The binder covers a surface made of a largely hydrophobic helix near the target's N-terminus, neighbouring strands rich in arginine, and a rim of loop and helix residues. The target is an L,D-TPase catalytic domain-containing protein from Verrucomicrobiota, and the binder is a four-helix minibinder of 91 residues. All structures and outcomes here are computed predictions, untested by experiment.

Target sequence: MKTITAAFRLTWLMLGLVACSHGKKLPAAAAPQPAGPVQRLVVSVTEQQMVTFEDNRPRRLYQVSTSRFGTGGQRGTYFTPLGHLEVVEIIGQGLPVGAKLKAGQHTGEIVPVNALGRDPIVTRVIRLRGLERRNLWTQERMIYIHGTPEESKLKTPASYGCIRMASADIIRLCQWIKIGTRVDIVAGKVPAPNLLP

Starting binder sequence: MKELKKKLKKVLDEAMDAVDKEAEKNPELKKKVEKIAKEYLKRGGKSTEDFLEAMIQVSIVVSPYSDEAKELFREFFDLLNKVEDKEAALQ

Each mutant is made from, and compared with, the parent sequence, meaning the best design so far.

The double mutant Asn81Tyr with Glu84Trp, in helix 4, ranks far worse. In the parent sequence, Asn81 hydrogen bonds to target Arg60, and Glu84 forms a salt bridge with the same arginine. The mutant cannot be placed reliably on the target, so the loss of these polar pairings to bulky rings is only a plausible cause.

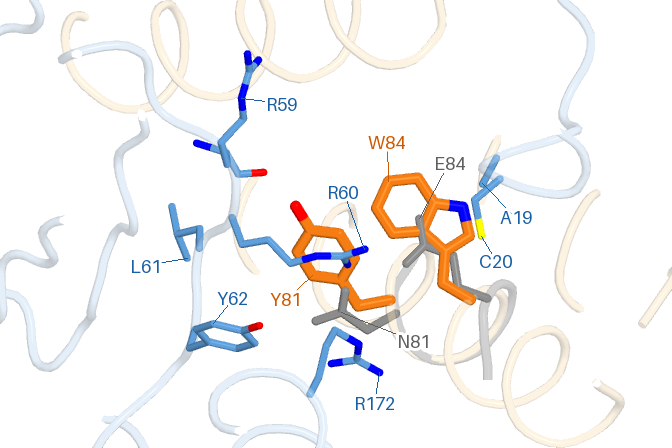
Asn81Tyr and Glu84Trp overlaid on the parent's pose near target Arg60 and Arg172, with old side chains gray, new ones orange and target residues blue. Throughout, dashed lines are the polar contacts of just the one model drawn; only those that persist from model to model count as bonds in the text.

Ile56Phe, in helix 3, is predicted to diminish binding greatly. The isoleucine rests against target Pro58, Arg59 and Arg60, whereas the mutant has no dependable modelled position. There may be too little room against this strand for a rigid ring.

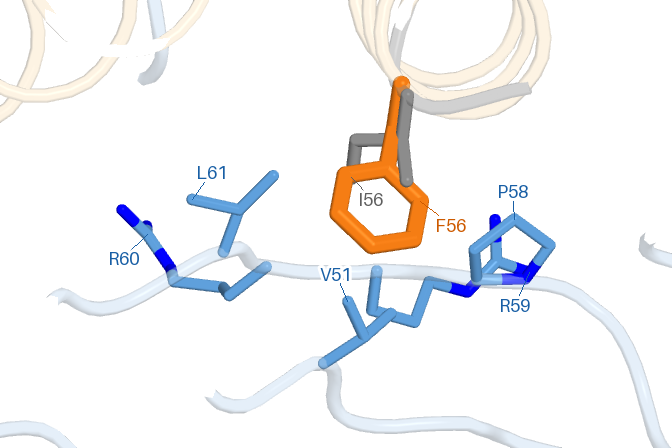
Ile56Phe overlaid on the parent's pose beside target Pro58, Arg59 and Arg60.

Gln57Leu, also in helix 3, ranks better and enters the parent sequence. Leucine keeps glutamine's contacts with target Pro58 and Leu195 while giving up Pro193. A hydrocarbon side chain probably suits these nonpolar neighbours better than an amide, which needs hydrogen-bond partners.

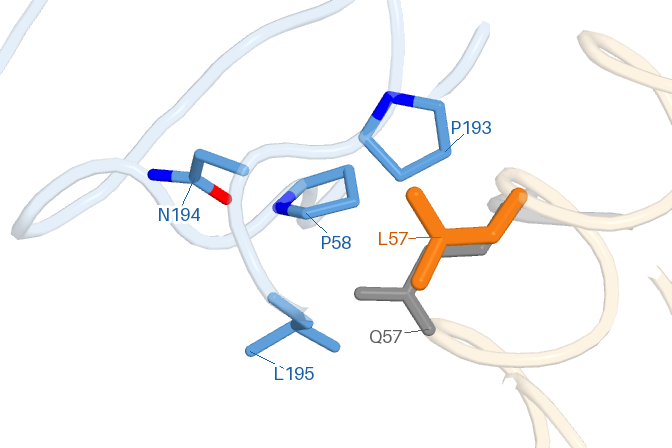
Gln57Leu with target Pro58, Pro193 and Leu195.

In helix 2, Glu34Leu with Ala37Arg ranks about the same and is not kept. Leucine touches target Ile4 as glutamate does. Arginine retains alanine's contact with target Phe8, reaches Ala7 and hydrogen bonds to the Ile4 backbone, yet the added contacts bring the pair no clear advantage.

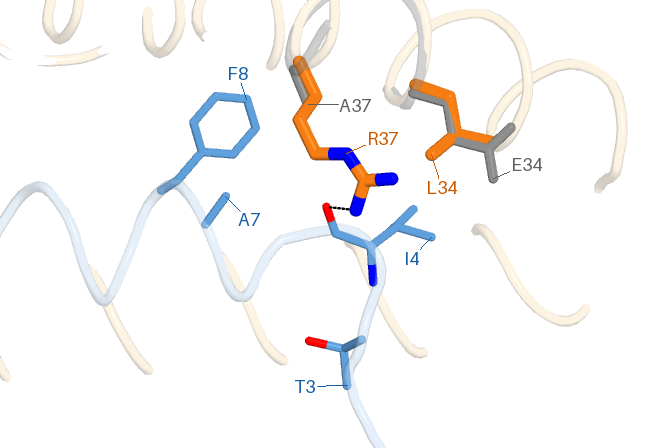
Glu34Leu and Ala37Arg with target Ile4, Ala7 and Phe8.

Thr48Pro in helix 3 with Glu84Asp in helix 4 is predicted to boost binding, and both are carried forward. Threonine only grazes the target, while proline sits against target Val18. The shorter aspartate keeps the salt bridge to target Arg60, loses the one to Arg172 and touches Ala19. Proline may steady the beginning of its helix, but either mutation could account for the gain.

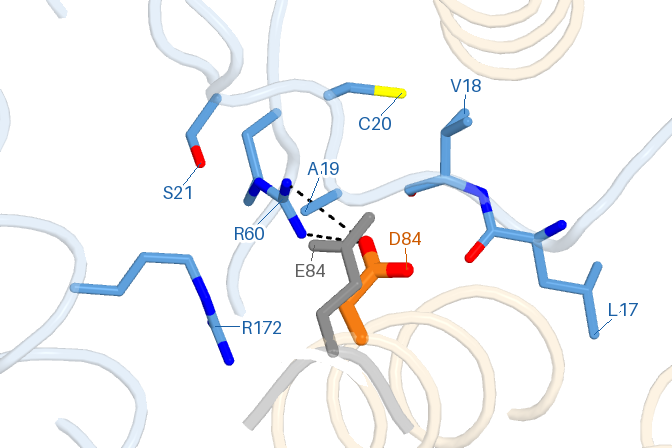
Glu84Asp with target Ala19, Arg60 and Arg172.

Tyr40Phe, in helix 2, is predicted to be tolerated, with no gain to change the parent sequence. Either ring lies against target Phe8 and Thr11. Removing the hydroxyl costs a hydrogen bond to Thr11, which therefore seems to contribute little.

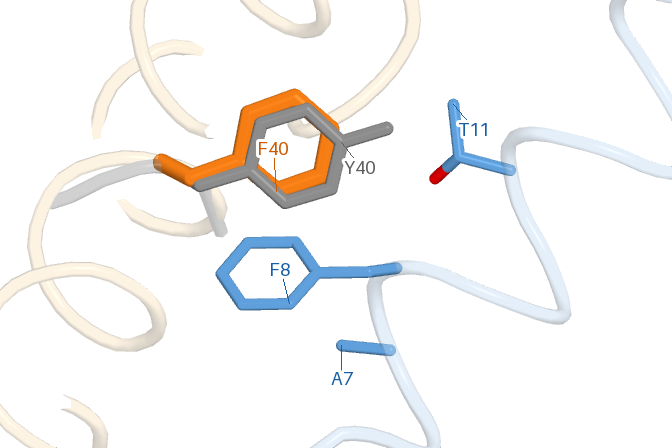
Tyr40Phe with target Ala7, Phe8 and Thr11.

The helix 4 mutant Arg74Asn is predicted to bind far worse. Arginine forms a salt bridge with target Glu47, hydrogen bonds to its backbone and lies against Gln63 and Lys155. Asparagine offers only a backbone hydrogen bond to target Gln63, suggesting that this site needs arginine's reach and charge.

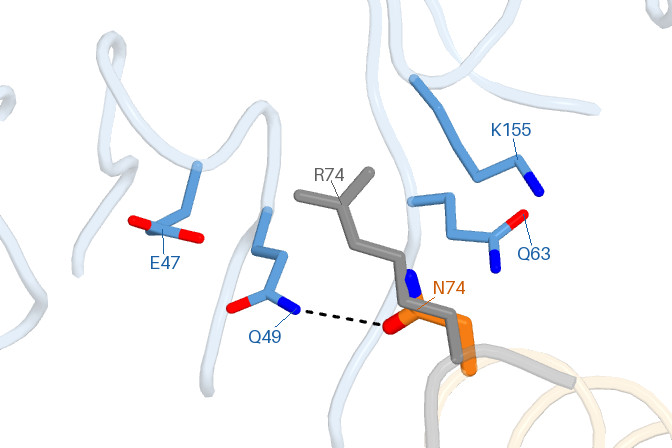
Arg74Asn with target Glu47, Gln63 and Lys155.

Combining Leu8Tyr in helix 1 with Phe51Leu in helix 3 ranks worse. Binder Leu8 has no consistent contact here, whereas tyrosine reaches target Trp12 and Leu17. At binder position 51, leucine still touches target Phe8 but trades Thr11 and Leu15 for Trp12 and Leu17. Losing the phenyl ring may outweigh the new contacts, though the mutations cannot be separated.

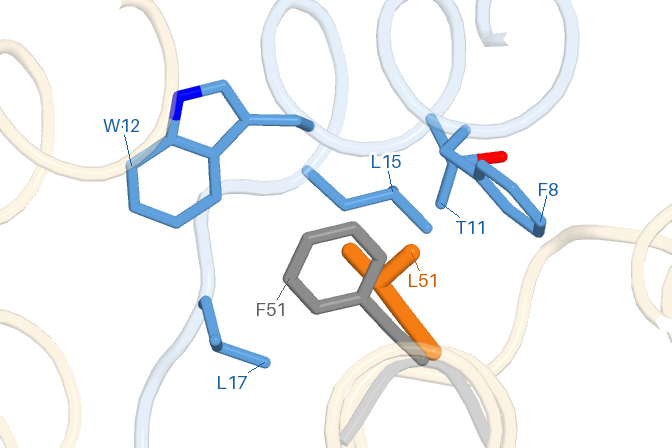
Phe51Leu with target Phe8, Thr11, Trp12, Leu15 and Leu17.

Asn81Tyr alone is predicted to be damaging. Tyrosine preserves the hydrogen bond to the target's Leu61 backbone and lies against Arg60, Tyr62 and Arg172, but asparagine's hydrogen bonds to Arg60 and Arg172 disappear. Extra bulk appears to be a poor substitute for well-placed polar contacts.

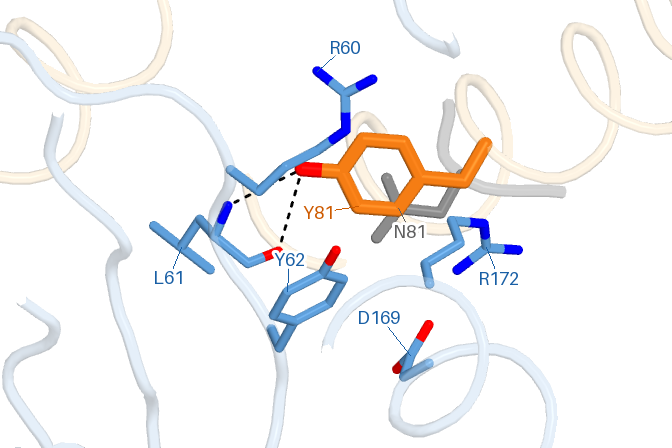
Asn81Tyr with target Arg60, Leu61, Tyr62 and Arg172.

With Lys5Arg in helix 1 and Phe51Asn in helix 3, the design ranks worse. Neither lysine nor arginine makes much contact here. Asparagine only skims the target helix where phenylalanine nestles against Phe8, Thr11 and Leu15. Both replacements of binder Phe51 point to a need for a large hydrophobic group, although neither is tested alone.

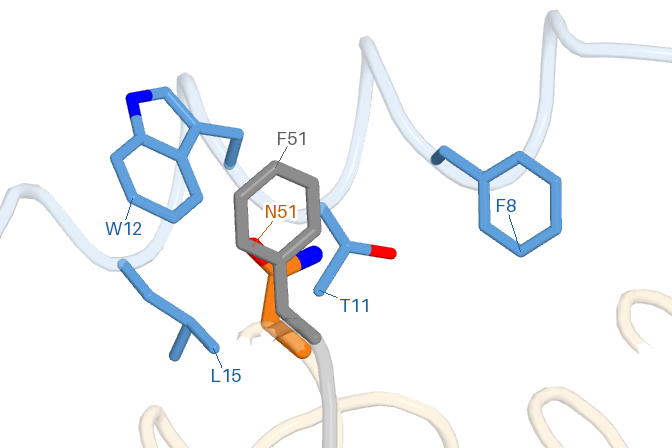
Phe51Asn with target Phe8, Thr11, Trp12 and Leu15.

Ile60Lys in helix 3 with Asp84Gly in helix 4 is predicted to diminish binding sharply. Lysine exchanges isoleucine's contact with target Val190 for a salt bridge to Glu47 and a hydrogen bond to Gln49, while binder Lys70 loses its own bridge to Glu47. Glycine removes the bridge to target Arg60 and may loosen the helix. Either mutation could be responsible.

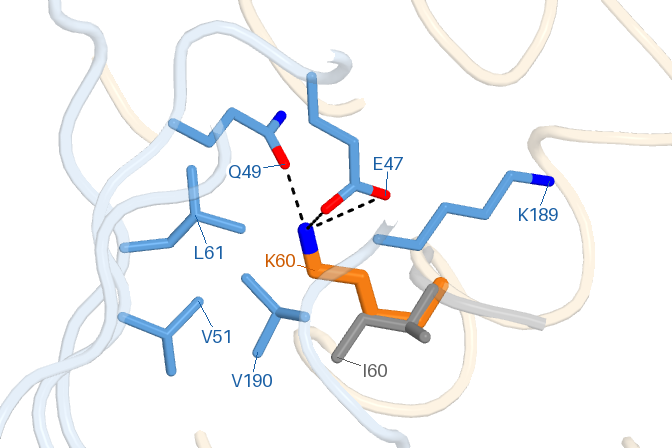
Ile60Lys with target Glu47, Gln49 and Val190.

Leu52Thr, in helix 3, is predicted to be advantageous and joins the parent sequence. Leucine contacts target Cys20, whereas threonine merely brushes Arg59. Nearby, binder Phe51 shifts from target Thr11 to Trp12. These contacts do not clearly explain the improvement.

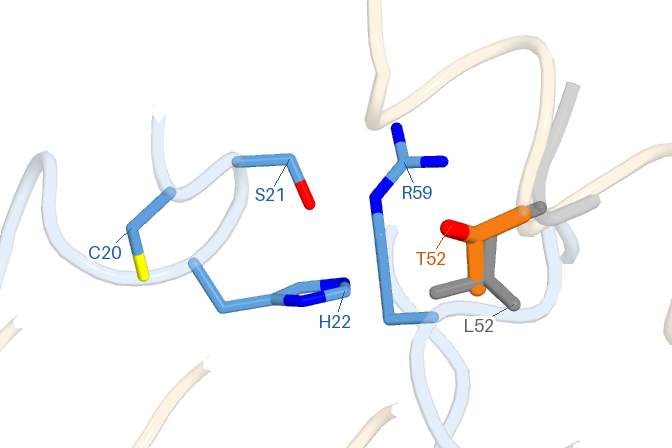
Leu52Thr with target Cys20 and Arg59.

The pair Met16Phe in helix 1 and Leu57Glu in helix 3 is predicted to bind worse. Phenylalanine reproduces methionine's contacts with target Thr5, Phe8 and Arg9. Glutamate stays on target Pro58 but swaps Leu195 for Pro193, putting a charge among nonpolar groups, where shedding water is probably costly.

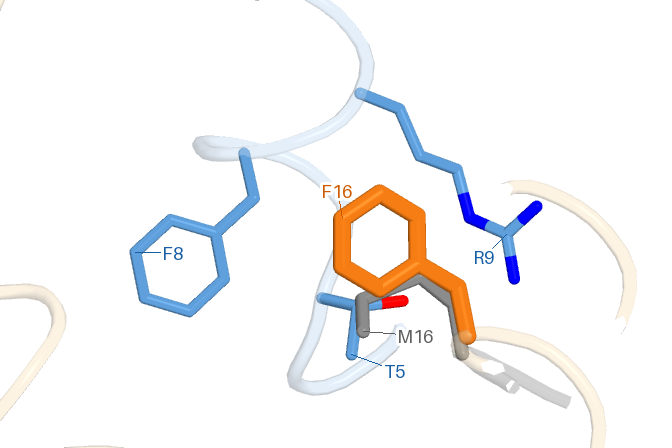
Met16Phe in the double mutant, with target Thr5, Phe8 and Arg9.

By itself, Met16Phe ranks about level with the parent sequence and is not adopted. Its contacts with target Thr5, Phe8 and Arg9 again match methionine's. This implicates Leu57Glu in the preceding loss, consistent with leucine also outranking glutamine there.

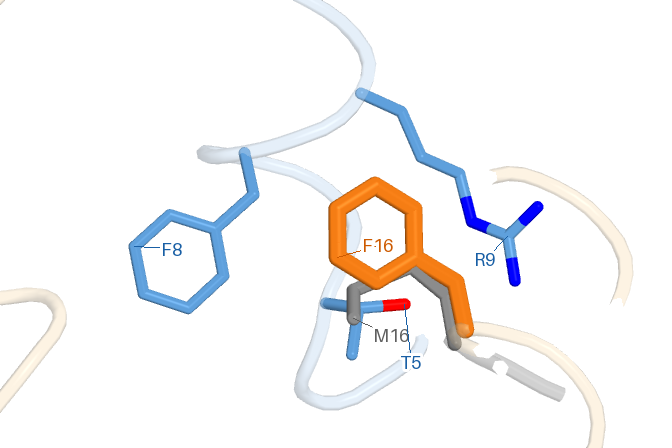
Met16Phe alone, with target Thr5, Phe8 and Arg9.

Glu87Lys, in helix 4, is predicted to be neutral and is left out. Glutamate only grazes the target loop at Leu17, Ala19 and Cys20, and lysine scarcely reaches Ala19. Charge probably matters little at such a peripheral position.

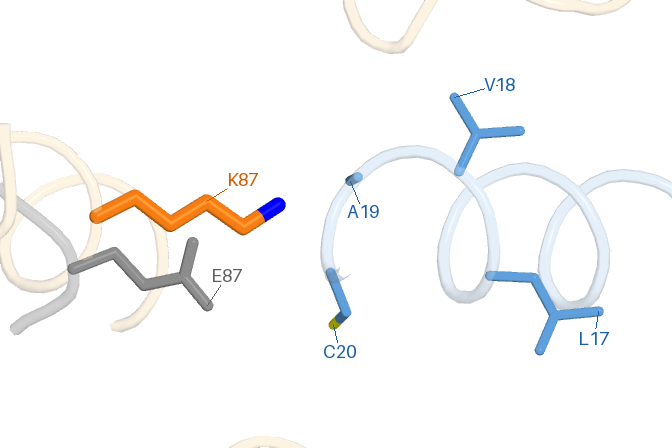
Glu87Lys with target Leu17, Ala19 and Cys20.

Tyr40Leu with Arg43Lys, both in helix 2, leaves the ranking essentially unchanged, so the parent sequence stands. Leucine covers target Phe8 and Thr11 without tyrosine's hydrogen bond, echoing Tyr40Phe. Lysine, like arginine, holds a positive charge near target Arg57, so any repulsion presumably remains.

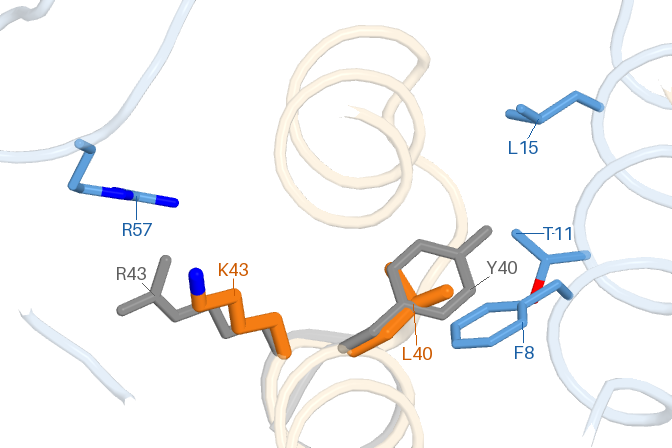
Tyr40Leu and Arg43Lys with target Phe8, Thr11 and Arg57.

The best design overall carries Thr48Pro, Leu52Thr, Gln57Leu and Glu84Asp. It ranks far better than the start, and its interface is predicted with confidence.

Final binder sequence: MKELKKKLKKVLDEAMDAVDKEAEKNPELKKKVEKIAKEYLKRGGKSPEDFTEAMILVSIVVSPYSDEAKELFREFFDLLNKVDDKEAALQ

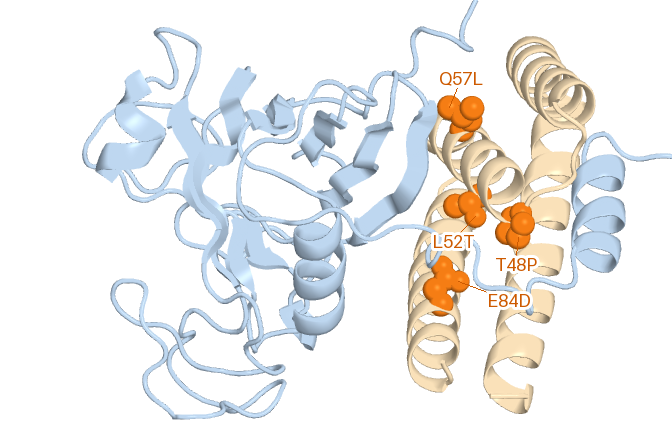
The whole final complex, with the target pale blue, the binder pale orange and side chains that differ from the start as orange spheres.

Against this target, the predictions favor hydrophobic cover for the N-terminal helix around Phe8, Trp12 and Leu15. Phenylalanine appears best suited to binder position 51, while position 16 accepts methionine or phenylalanine and position 40 seems to need nonpolar bulk more than a hydroxyl. Beside target Pro58, they favor aliphatic side chains, namely binder Ile56 and Leu57. Threonine is preferred to leucine at binder position 52, and Pro48 is favored in combination with Asp84.

On the charged part of the surface, the predictions favor precisely placed polar groups from helix 4: Arg74 reaching target Glu47, and Asn81 and an acidic residue at position 84 engaging target Arg60. The binder changes to avoid are an aromatic ring at 56 or 81, a negative charge at 57 and a short neutral residue at 74. On the weaker evidence of paired mutations, the predictions also disfavor shrinking residue 51, placing lysine at 60 and removing the acid at 84.